# Side-chain swaps in a minibinder for BUB1

The target is BUB1: MFEAHMQSYKGDDPLGEWESYMRWVEENFPENKEYVTTLLEHLMKEFLDKKRYHNDPRFINYCLKFAECNSDLHQFFEFLYNHGIGTQAAPLYVAWAGHLEGQGERQHASAVFRRGIQNQAEPRELLQQQYRWFDSETPPSDAYLERQRFAL

The starting minibinder is: MSELEELQEKLRSLEFLMFMVNRNKGKMSPEKYQKIMEAIKGGIEKVKRLIEVLEKELEEEERKKQ

In silico complex, binder last:
Amino acid sequence: MFEAHMQSYKGDDPLGEWESYMRWVEENFPENKEYVTTLLEHLMKEFLDKKRYHNDPRFINYCLKFAECNSDLHQFFEFLYNHGIGTQAAPLYVAWAGHLEGQGERQHASAVFRRGIQNQAEPRELLQQQYRWFDSETPPSDAYLERQRFAL
Amino acid sequence: MSELEELQEKLRSLEFLMFMVNRNKGKMSPEKYQKIMEAIKGGIEKVKRLIEVLEKELEEEERKKQ
Repeated sequence: MFEAHMQSYKGDDPLGEWESYMRWVEENFPENKEYVTTLLEHLMKEFLDKKRYHNDPRFINYCLKFAECNSDLHQFFEFLYNHGIGTQAAPLYVAWAGHLEGQGERQHASAVFRRGIQNQAEPRELLQQQYRWFDSETPPSDAYLERQRFAL
Repeated sequence: MSELEELQEKLRSLEFLMFMVNRNKGKMSPEKYQKIMEAIKGGIEKVKRLIEVLEKELEEEERKKQ
């Protein structure tokens, strides 16, 4: 039903239509995780070749949600990066480095942060603050408290 | 769309297909999974070689203009 709607959709923001539907599904069917994951697959298939969305924060958020459903997280992050998807979005690098840090791969996580800074990923302040926190024993106090409270 | 862009789109599509197949691994027999993955990996290798050949040809053409 929704997919048929998207086939006939003629507006200027198809991702906005997907976002509205995804929110509605998550609000009304929060326990049907398999259906949400299937929708994420379809969303990603629709936007893989729509370059104007490749650094749209909404699309990157959905890519990161799909990543949580995968066992090959590092390979998936490399797939996104190698195809220019999310390369100007700070959340890509934060999630990627966070995964590597959780695997004990500190040097690789550091390299991922540096890639994001070099690519001037936005928001730049978020990425720089996360990298300083990662690189030091004493992160900025406000950022440290937020990370502890909400867990990455 | 250029030939290089078309090959890059095909590569991207095949690579994403691998992630979808892996996510659905438990819904198929090991023999079916292995056969599908072997076919996709073969397609990826072929497309990568075509991209590599095309990139070398474009580099050689550019070098000859200098």

All structures and binding effects described here are computed, and none is measured.

## 1. What does R23Q do to the starting design?

Result: Computed binding goes down sharply. Binder Arg23, on the first helix, forms salt bridges with target Glu34 and Glu41 and lies against Thr37. The glutamine variant cannot be placed reliably, probably because a shorter, neutral side chain cannot pair with both acids. The starting design remains the reference, the best so far and the basis for the next swap.

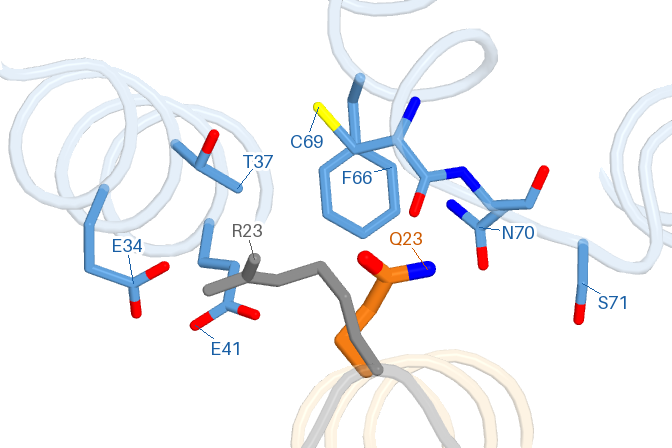
R23Q overlaid on the earlier pose near target Glu34, Thr37 and Glu41, with the old side chain gray, the new one orange and target residues blue. Throughout, dashed lines are the polar contacts of just the one model drawn; the text follows the consensus of the predictions, so the two can differ.

## 2. What happens with S13H?

Result: The variant is a better predicted binder and becomes the reference. Binder Ser13 has no lasting contact with BUB1, whereas histidine touches target Leu48 and Asp49 and hydrogen-bonds to the latter. The larger polar ring seems to bridge a gap that serine leaves open.

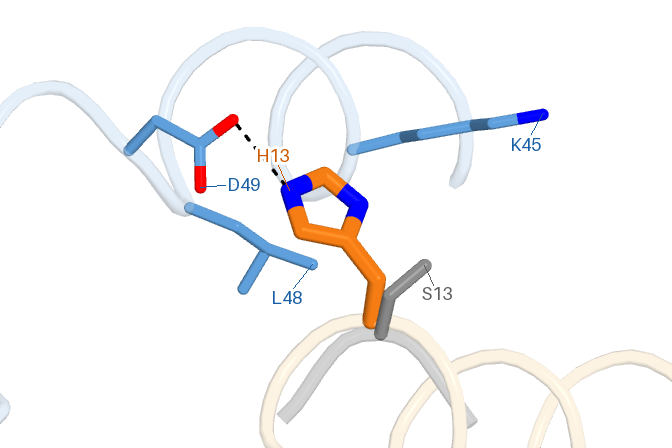
S13H beside target Lys45, Leu48 and Asp49.

## 3. How do E15D and F16Q fare together?

Result: Computed binding falls steeply, and the pair is discarded. In the reference, binder Glu15 rests on target Phe79 and hydrogen-bonds to His83, while binder Phe16 nestles among Met44, Lys45, Leu48, Phe66 and Phe79. The variant has no dependable pose. Shortening the acid or putting an amide in that oily pocket could each be responsible.

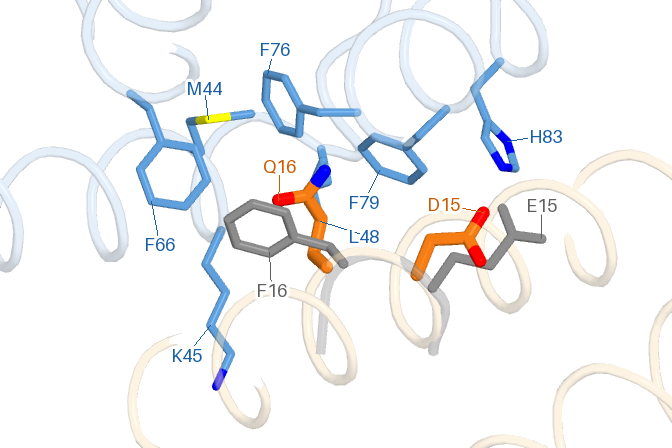
E15D and F16Q overlaid on the earlier pose near target Leu48, Phe66, Phe79 and His83.

## 4. What about F16M alone?

Result: This is a far poorer predicted binder, so Phe16 stays. Methionine is hydrophobic too, yet the model finds no convincing placement for the variant. The pocket around target Met44, Leu48 and Phe66 appears to need a broad, rigid ring.

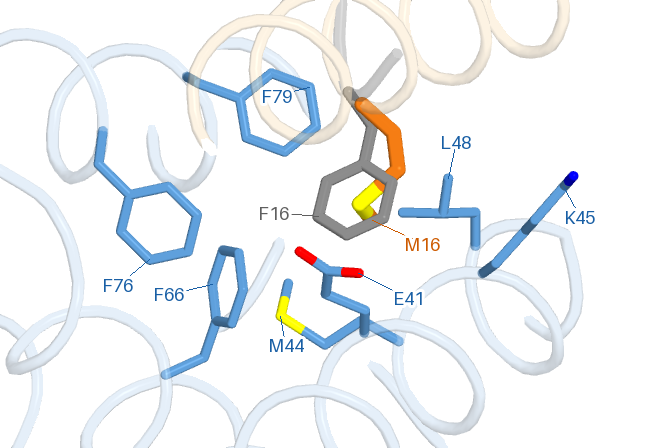
F16M overlaid on the earlier pose among target Met44, Leu48, Phe66 and Phe79.

## 5. What comes of pairing R12V with V53A?

Result: Computed binding goes up, and both swaps enter the reference. Binder Arg12 touches target His83, forms a salt bridge with Asp49 and hydrogen-bonds to the Leu48 backbone. Valine gives up the polar bonds and sits against Leu48, Phe79 and His83, a surface that plausibly suits a compact hydrophobic group. Binder His13 also trades its contact with target Leu48 for one with Lys45. Position 53, on the binder's second helix, has no steady target contact either way, but the two swaps are not tested separately.

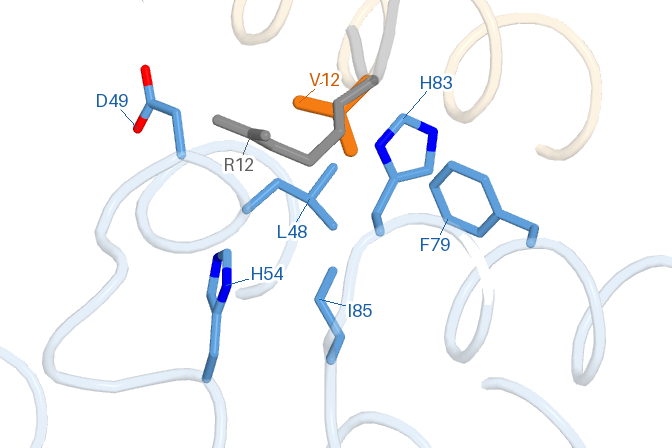
R12V near target Leu48, Asp49, Phe79 and His83.

## 6. Does E9N make a difference?

Result: Computed binding holds about level, and the reference stands. Binder Glu9 sits against target Asp49, a like charge. Asparagine keeps the contact without the repulsion, and binder His13 regains target Leu48. The contacts do not explain why this brings no gain.

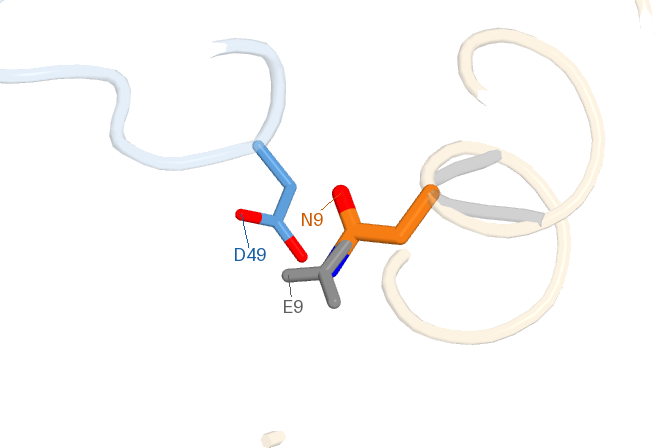
E9N next to target Asp49.

## 7. What do M20V and N24H do in combination?

Result: The pair makes a better predicted binder and is carried forward. Binder Met20 lies across target Glu41 and Lys45, while the smaller valine meets only Glu41. Binder Asn24 just grazes Glu41, but histidine hydrogen-bonds to it. That bond may help, though neither swap can be credited alone.

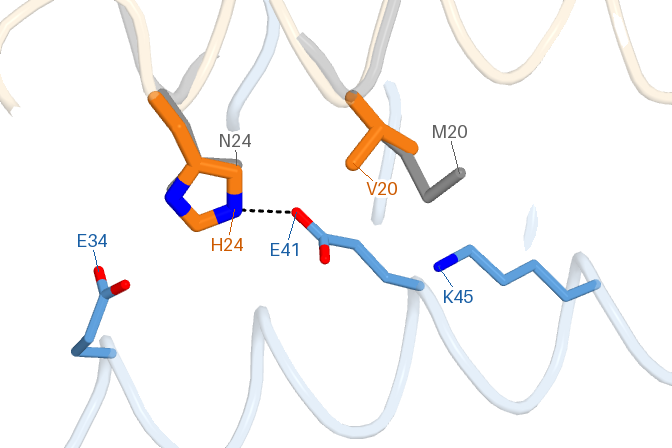
M20V and N24H near target Glu34, Glu41 and Lys45.

## 8. How does V20W compare with the reference?

Result: Computed binding goes down, so Val20 is kept. Tryptophan retains valine's contact with target Glu41 and adds a hydrogen bond to it, but binder Asn22 loses its hydrogen bond to target Asp72. The bulky ring may nudge the helix out of its preferred position.

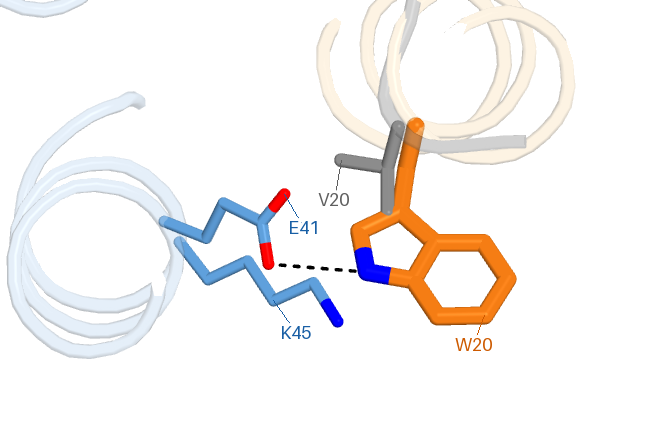
V20W beside target Glu41 and Lys45.

## 9. What follows from E57R and E61N?

Result: Predicted binding is essentially unchanged, and neither swap is adopted. Both positions are on the binder's second helix and make no steady contact with BUB1 before or after, which probably explains why their charges matter so little.

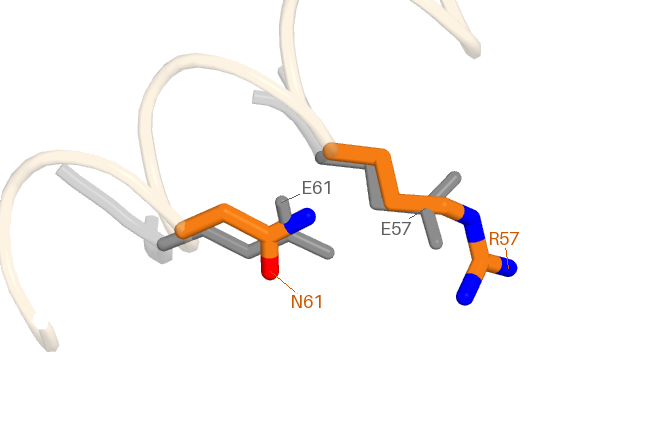
E57R and E61N, with no target residue close enough to draw.

## 10. Where do F16K and F19V lead?

Result: They give a much poorer predicted binder with no trustworthy pose, and are dropped. Binder Phe16 fills its pocket, now also touching target Phe76, and binder Phe19 leans on Gln75, Phe76 and Phe79. Lysine would bring charge into a hydrophobic site and valine would cover less surface, so both may contribute.

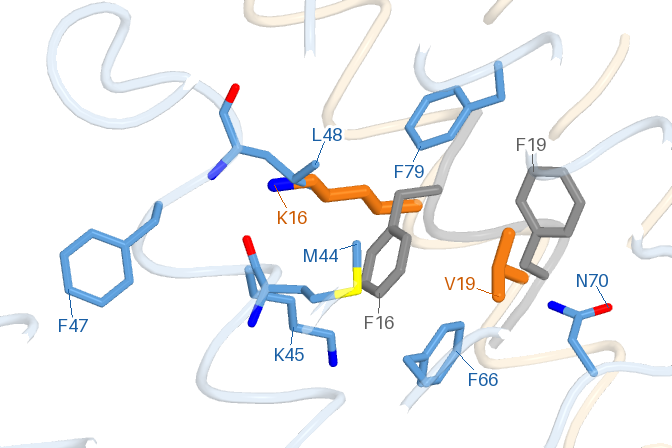
F16K and F19V overlaid on the earlier pose near target Met44, Leu48, Phe66 and Phe79.

## 11. What if E9N is combined with L17E?

Result: Computed binding barely moves, leaving the reference as it is. Binder Asn9 again removes the like charge beside target Asp49, and binder His13 picks up Leu48. Binder Leu17 has no steady target contact, whereas glutamate forms a salt bridge with target Lys45. Competition with water may leave that bridge worth little.

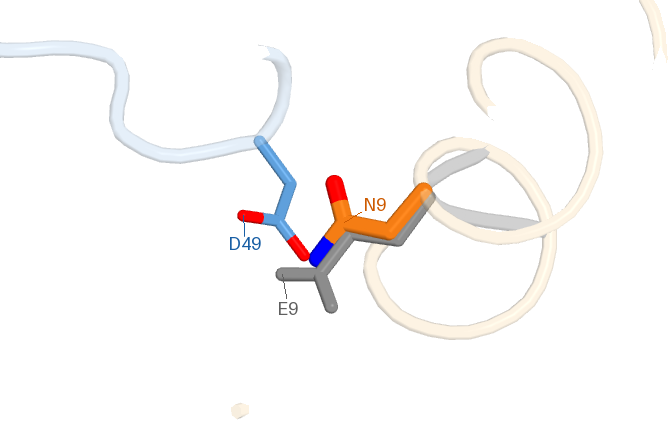
E9N shown with target Asp49.

## 12. What is the effect of V12A with E15K?

Result: Computed binding drops heavily, and both swaps are set aside. Binder Val12 and Glu15 both meet target Phe79 and His83, and the variant's pose is uncertain. Alanine offers less hydrophobic surface, and lysine cannot accept a hydrogen bond as glutamate can, but their shares of the loss are unknown.

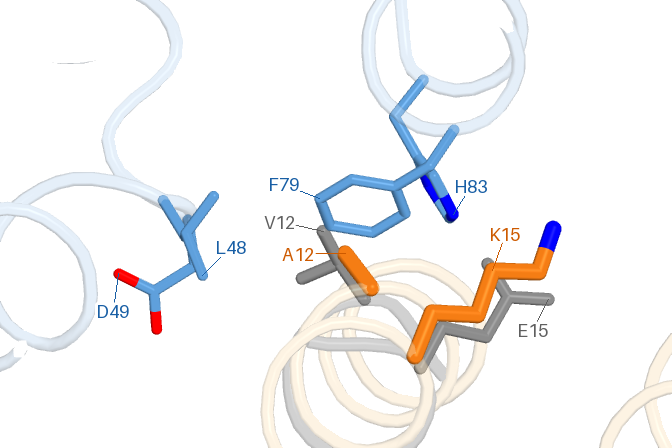
V12A and E15K overlaid on the earlier pose near target Leu48, Phe79 and His83.

## 13. Does Q34R change anything?

Result: The variant is about as good a predicted binder as the reference and is not kept. Neither glutamine nor arginine at binder position 34, on the second helix, engages BUB1 steadily, so the added charge apparently finds no partner there.

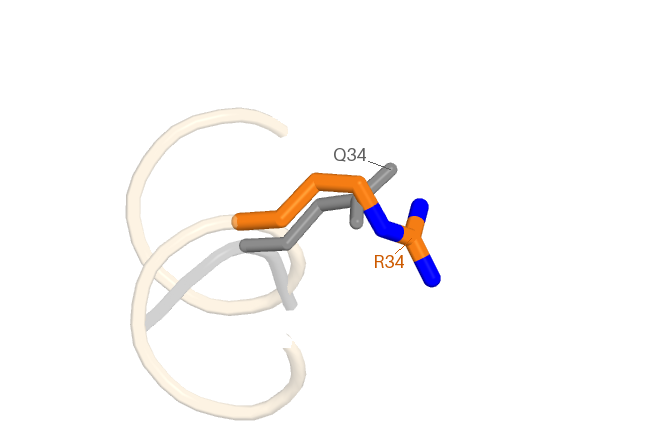
Q34R, with no target residue near enough to show.

## 14. How do L11F and F16L perform?

Result: Computed binding goes down by a wide margin, and the reference stays. Binder Phe11 touches target His83 as leucine does, while binder Leu16 keeps the pocket contacts except Phe76. Binder His13, Phe19 and Arg23 even gain contacts with target Leu48, Phe66 and Cys69, respectively. Losing the ring at 16 is a plausible cause, given round 4, though L11F may share the blame.

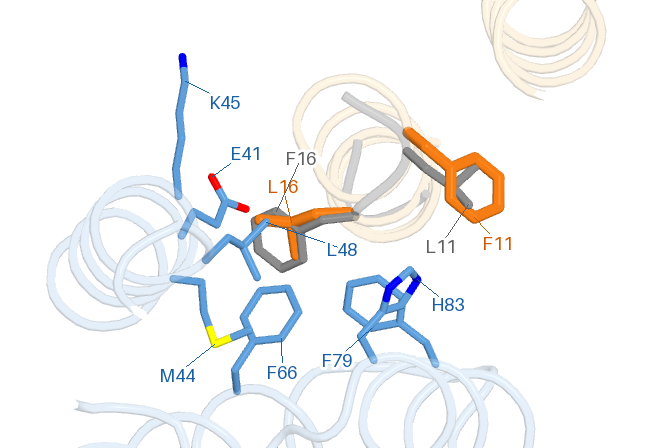
L11F and F16L near target Met44, Leu48, Phe66, Phe79 and His83.

## 15. What happens when E15S joins H24Y?

Result: The combination is a far poorer predicted binder and goes no further. Binder Ser15 still touches target Phe79 but lacks glutamate's hydrogen bond to His83. Binder Tyr24 preserves histidine's bond to target Glu41. Meanwhile, binder His13 leaves target Asp49 for Leu48, losing another hydrogen bond. The missing bonds could account for the decline, but neither swap is isolated.

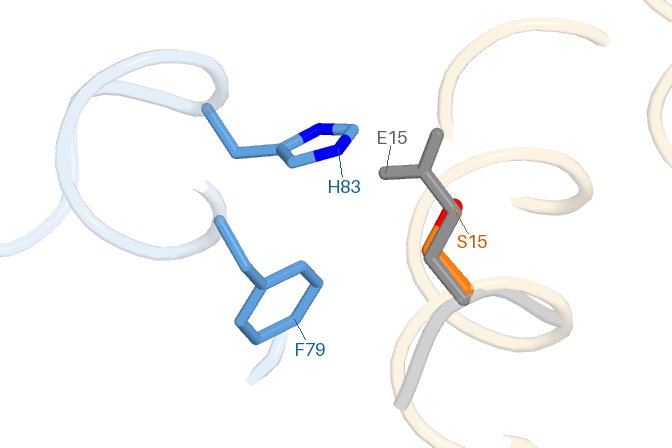
E15S beside target Phe79 and His83.

## 16. How do E9S and F16Y turn out?

Result: Computed binding stays roughly the same, so the reference is retained. Binder Ser9 replaces the like-charge pairing with a hydrogen bond to target Asp49, and binder His13 gains Leu48. Binder Tyr16 keeps the pocket contacts except Phe76 and hydrogen-bonds to the backbone of target Glu41. Since Leu16 also lacks the Phe76 contact, the aromatic ring seems to matter more than that one contact.

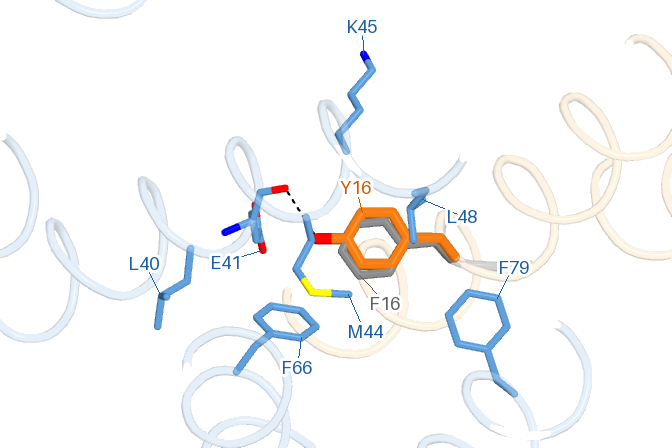
F16Y among target Glu41, Met44, Leu48, Phe66 and Phe79.

## 17. What does L11A do?

Result: It yields a poorer predicted binder, and Leu11 stays. Binder Leu11 rests against target His83, which alanine hardly reaches. New contacts from binder His13 to target Leu48 and from binder Glu15 to His83 apparently do not make up for the lost cover.

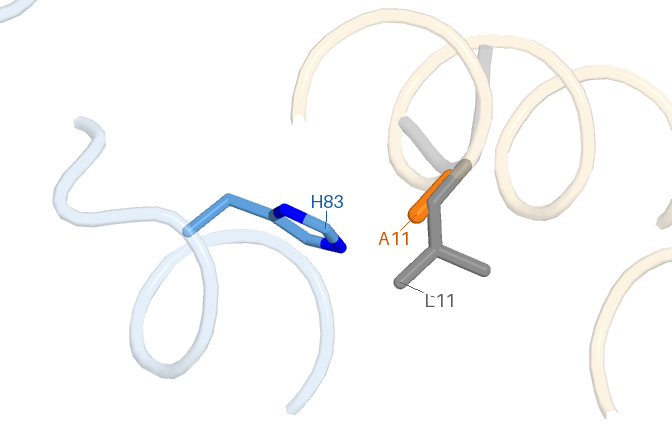
L11A next to target His83.

## 18. And what about F16V?

Result: Computed binding plunges, and the swap is rejected. The variant cannot be positioned with confidence. Valine is probably too small to span the pocket that binder Phe16 fills between target Met44, Leu48 and the surrounding phenylalanines.

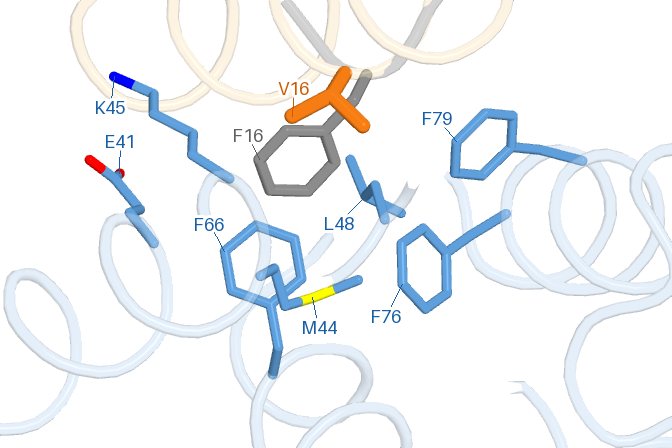
F16V overlaid on the earlier pose among target Met44, Leu48, Phe66, Phe76 and Phe79.

## What does BUB1 want from a binder?

The best design comes from round 7 and carries R12V, S13H, M20V, N24H and V53A. It is a far better predicted binder than the start, with a confidently modelled interface.

Its sequence is: MSELEELQEKLVHLEFLMFVVNRHKGKMSPEKYQKIMEAIKGGIEKVKRLIEALEKELEEEERKKQ

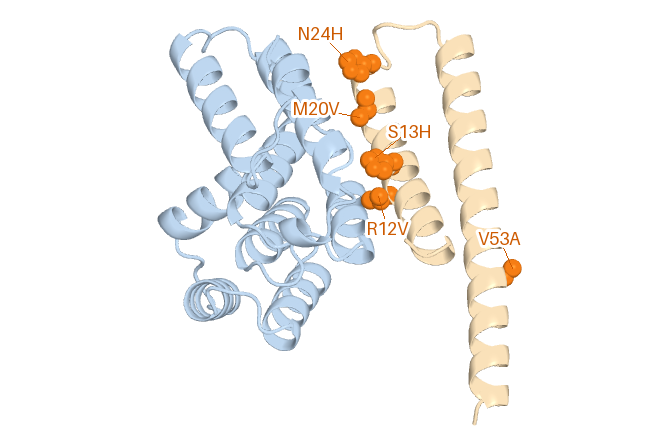
The final complex, with the target pale blue, the binder pale orange and side chains changed from the start as orange spheres.

The predictions favor a first helix centred on an aromatic ring at binder position 16, set among target Met44, Leu48, Phe66 and Phe79. Phenylalanine serves, and tyrosine appears tolerated. Binder Phe19 and Val12 extend the hydrophobic patch, and Leu11 covers target His83.

Around this core, they favor well-placed polar groups: binder Arg23 pairing with target Glu34 and Glu41, and binder His13 bonding to Asp49. Binder Glu15 bonding to target His83, and Val20 with His24 beside target Glu41, also look useful, though that evidence comes mostly from paired swaps.

The predictions argue against non-aromatic residues at 16, glutamine at 23, tryptophan at 20 and alanine at 11. The swaps tried at 9, 17, 34, 57 and 61 offer little, even where they add a hydrogen bond or salt bridge.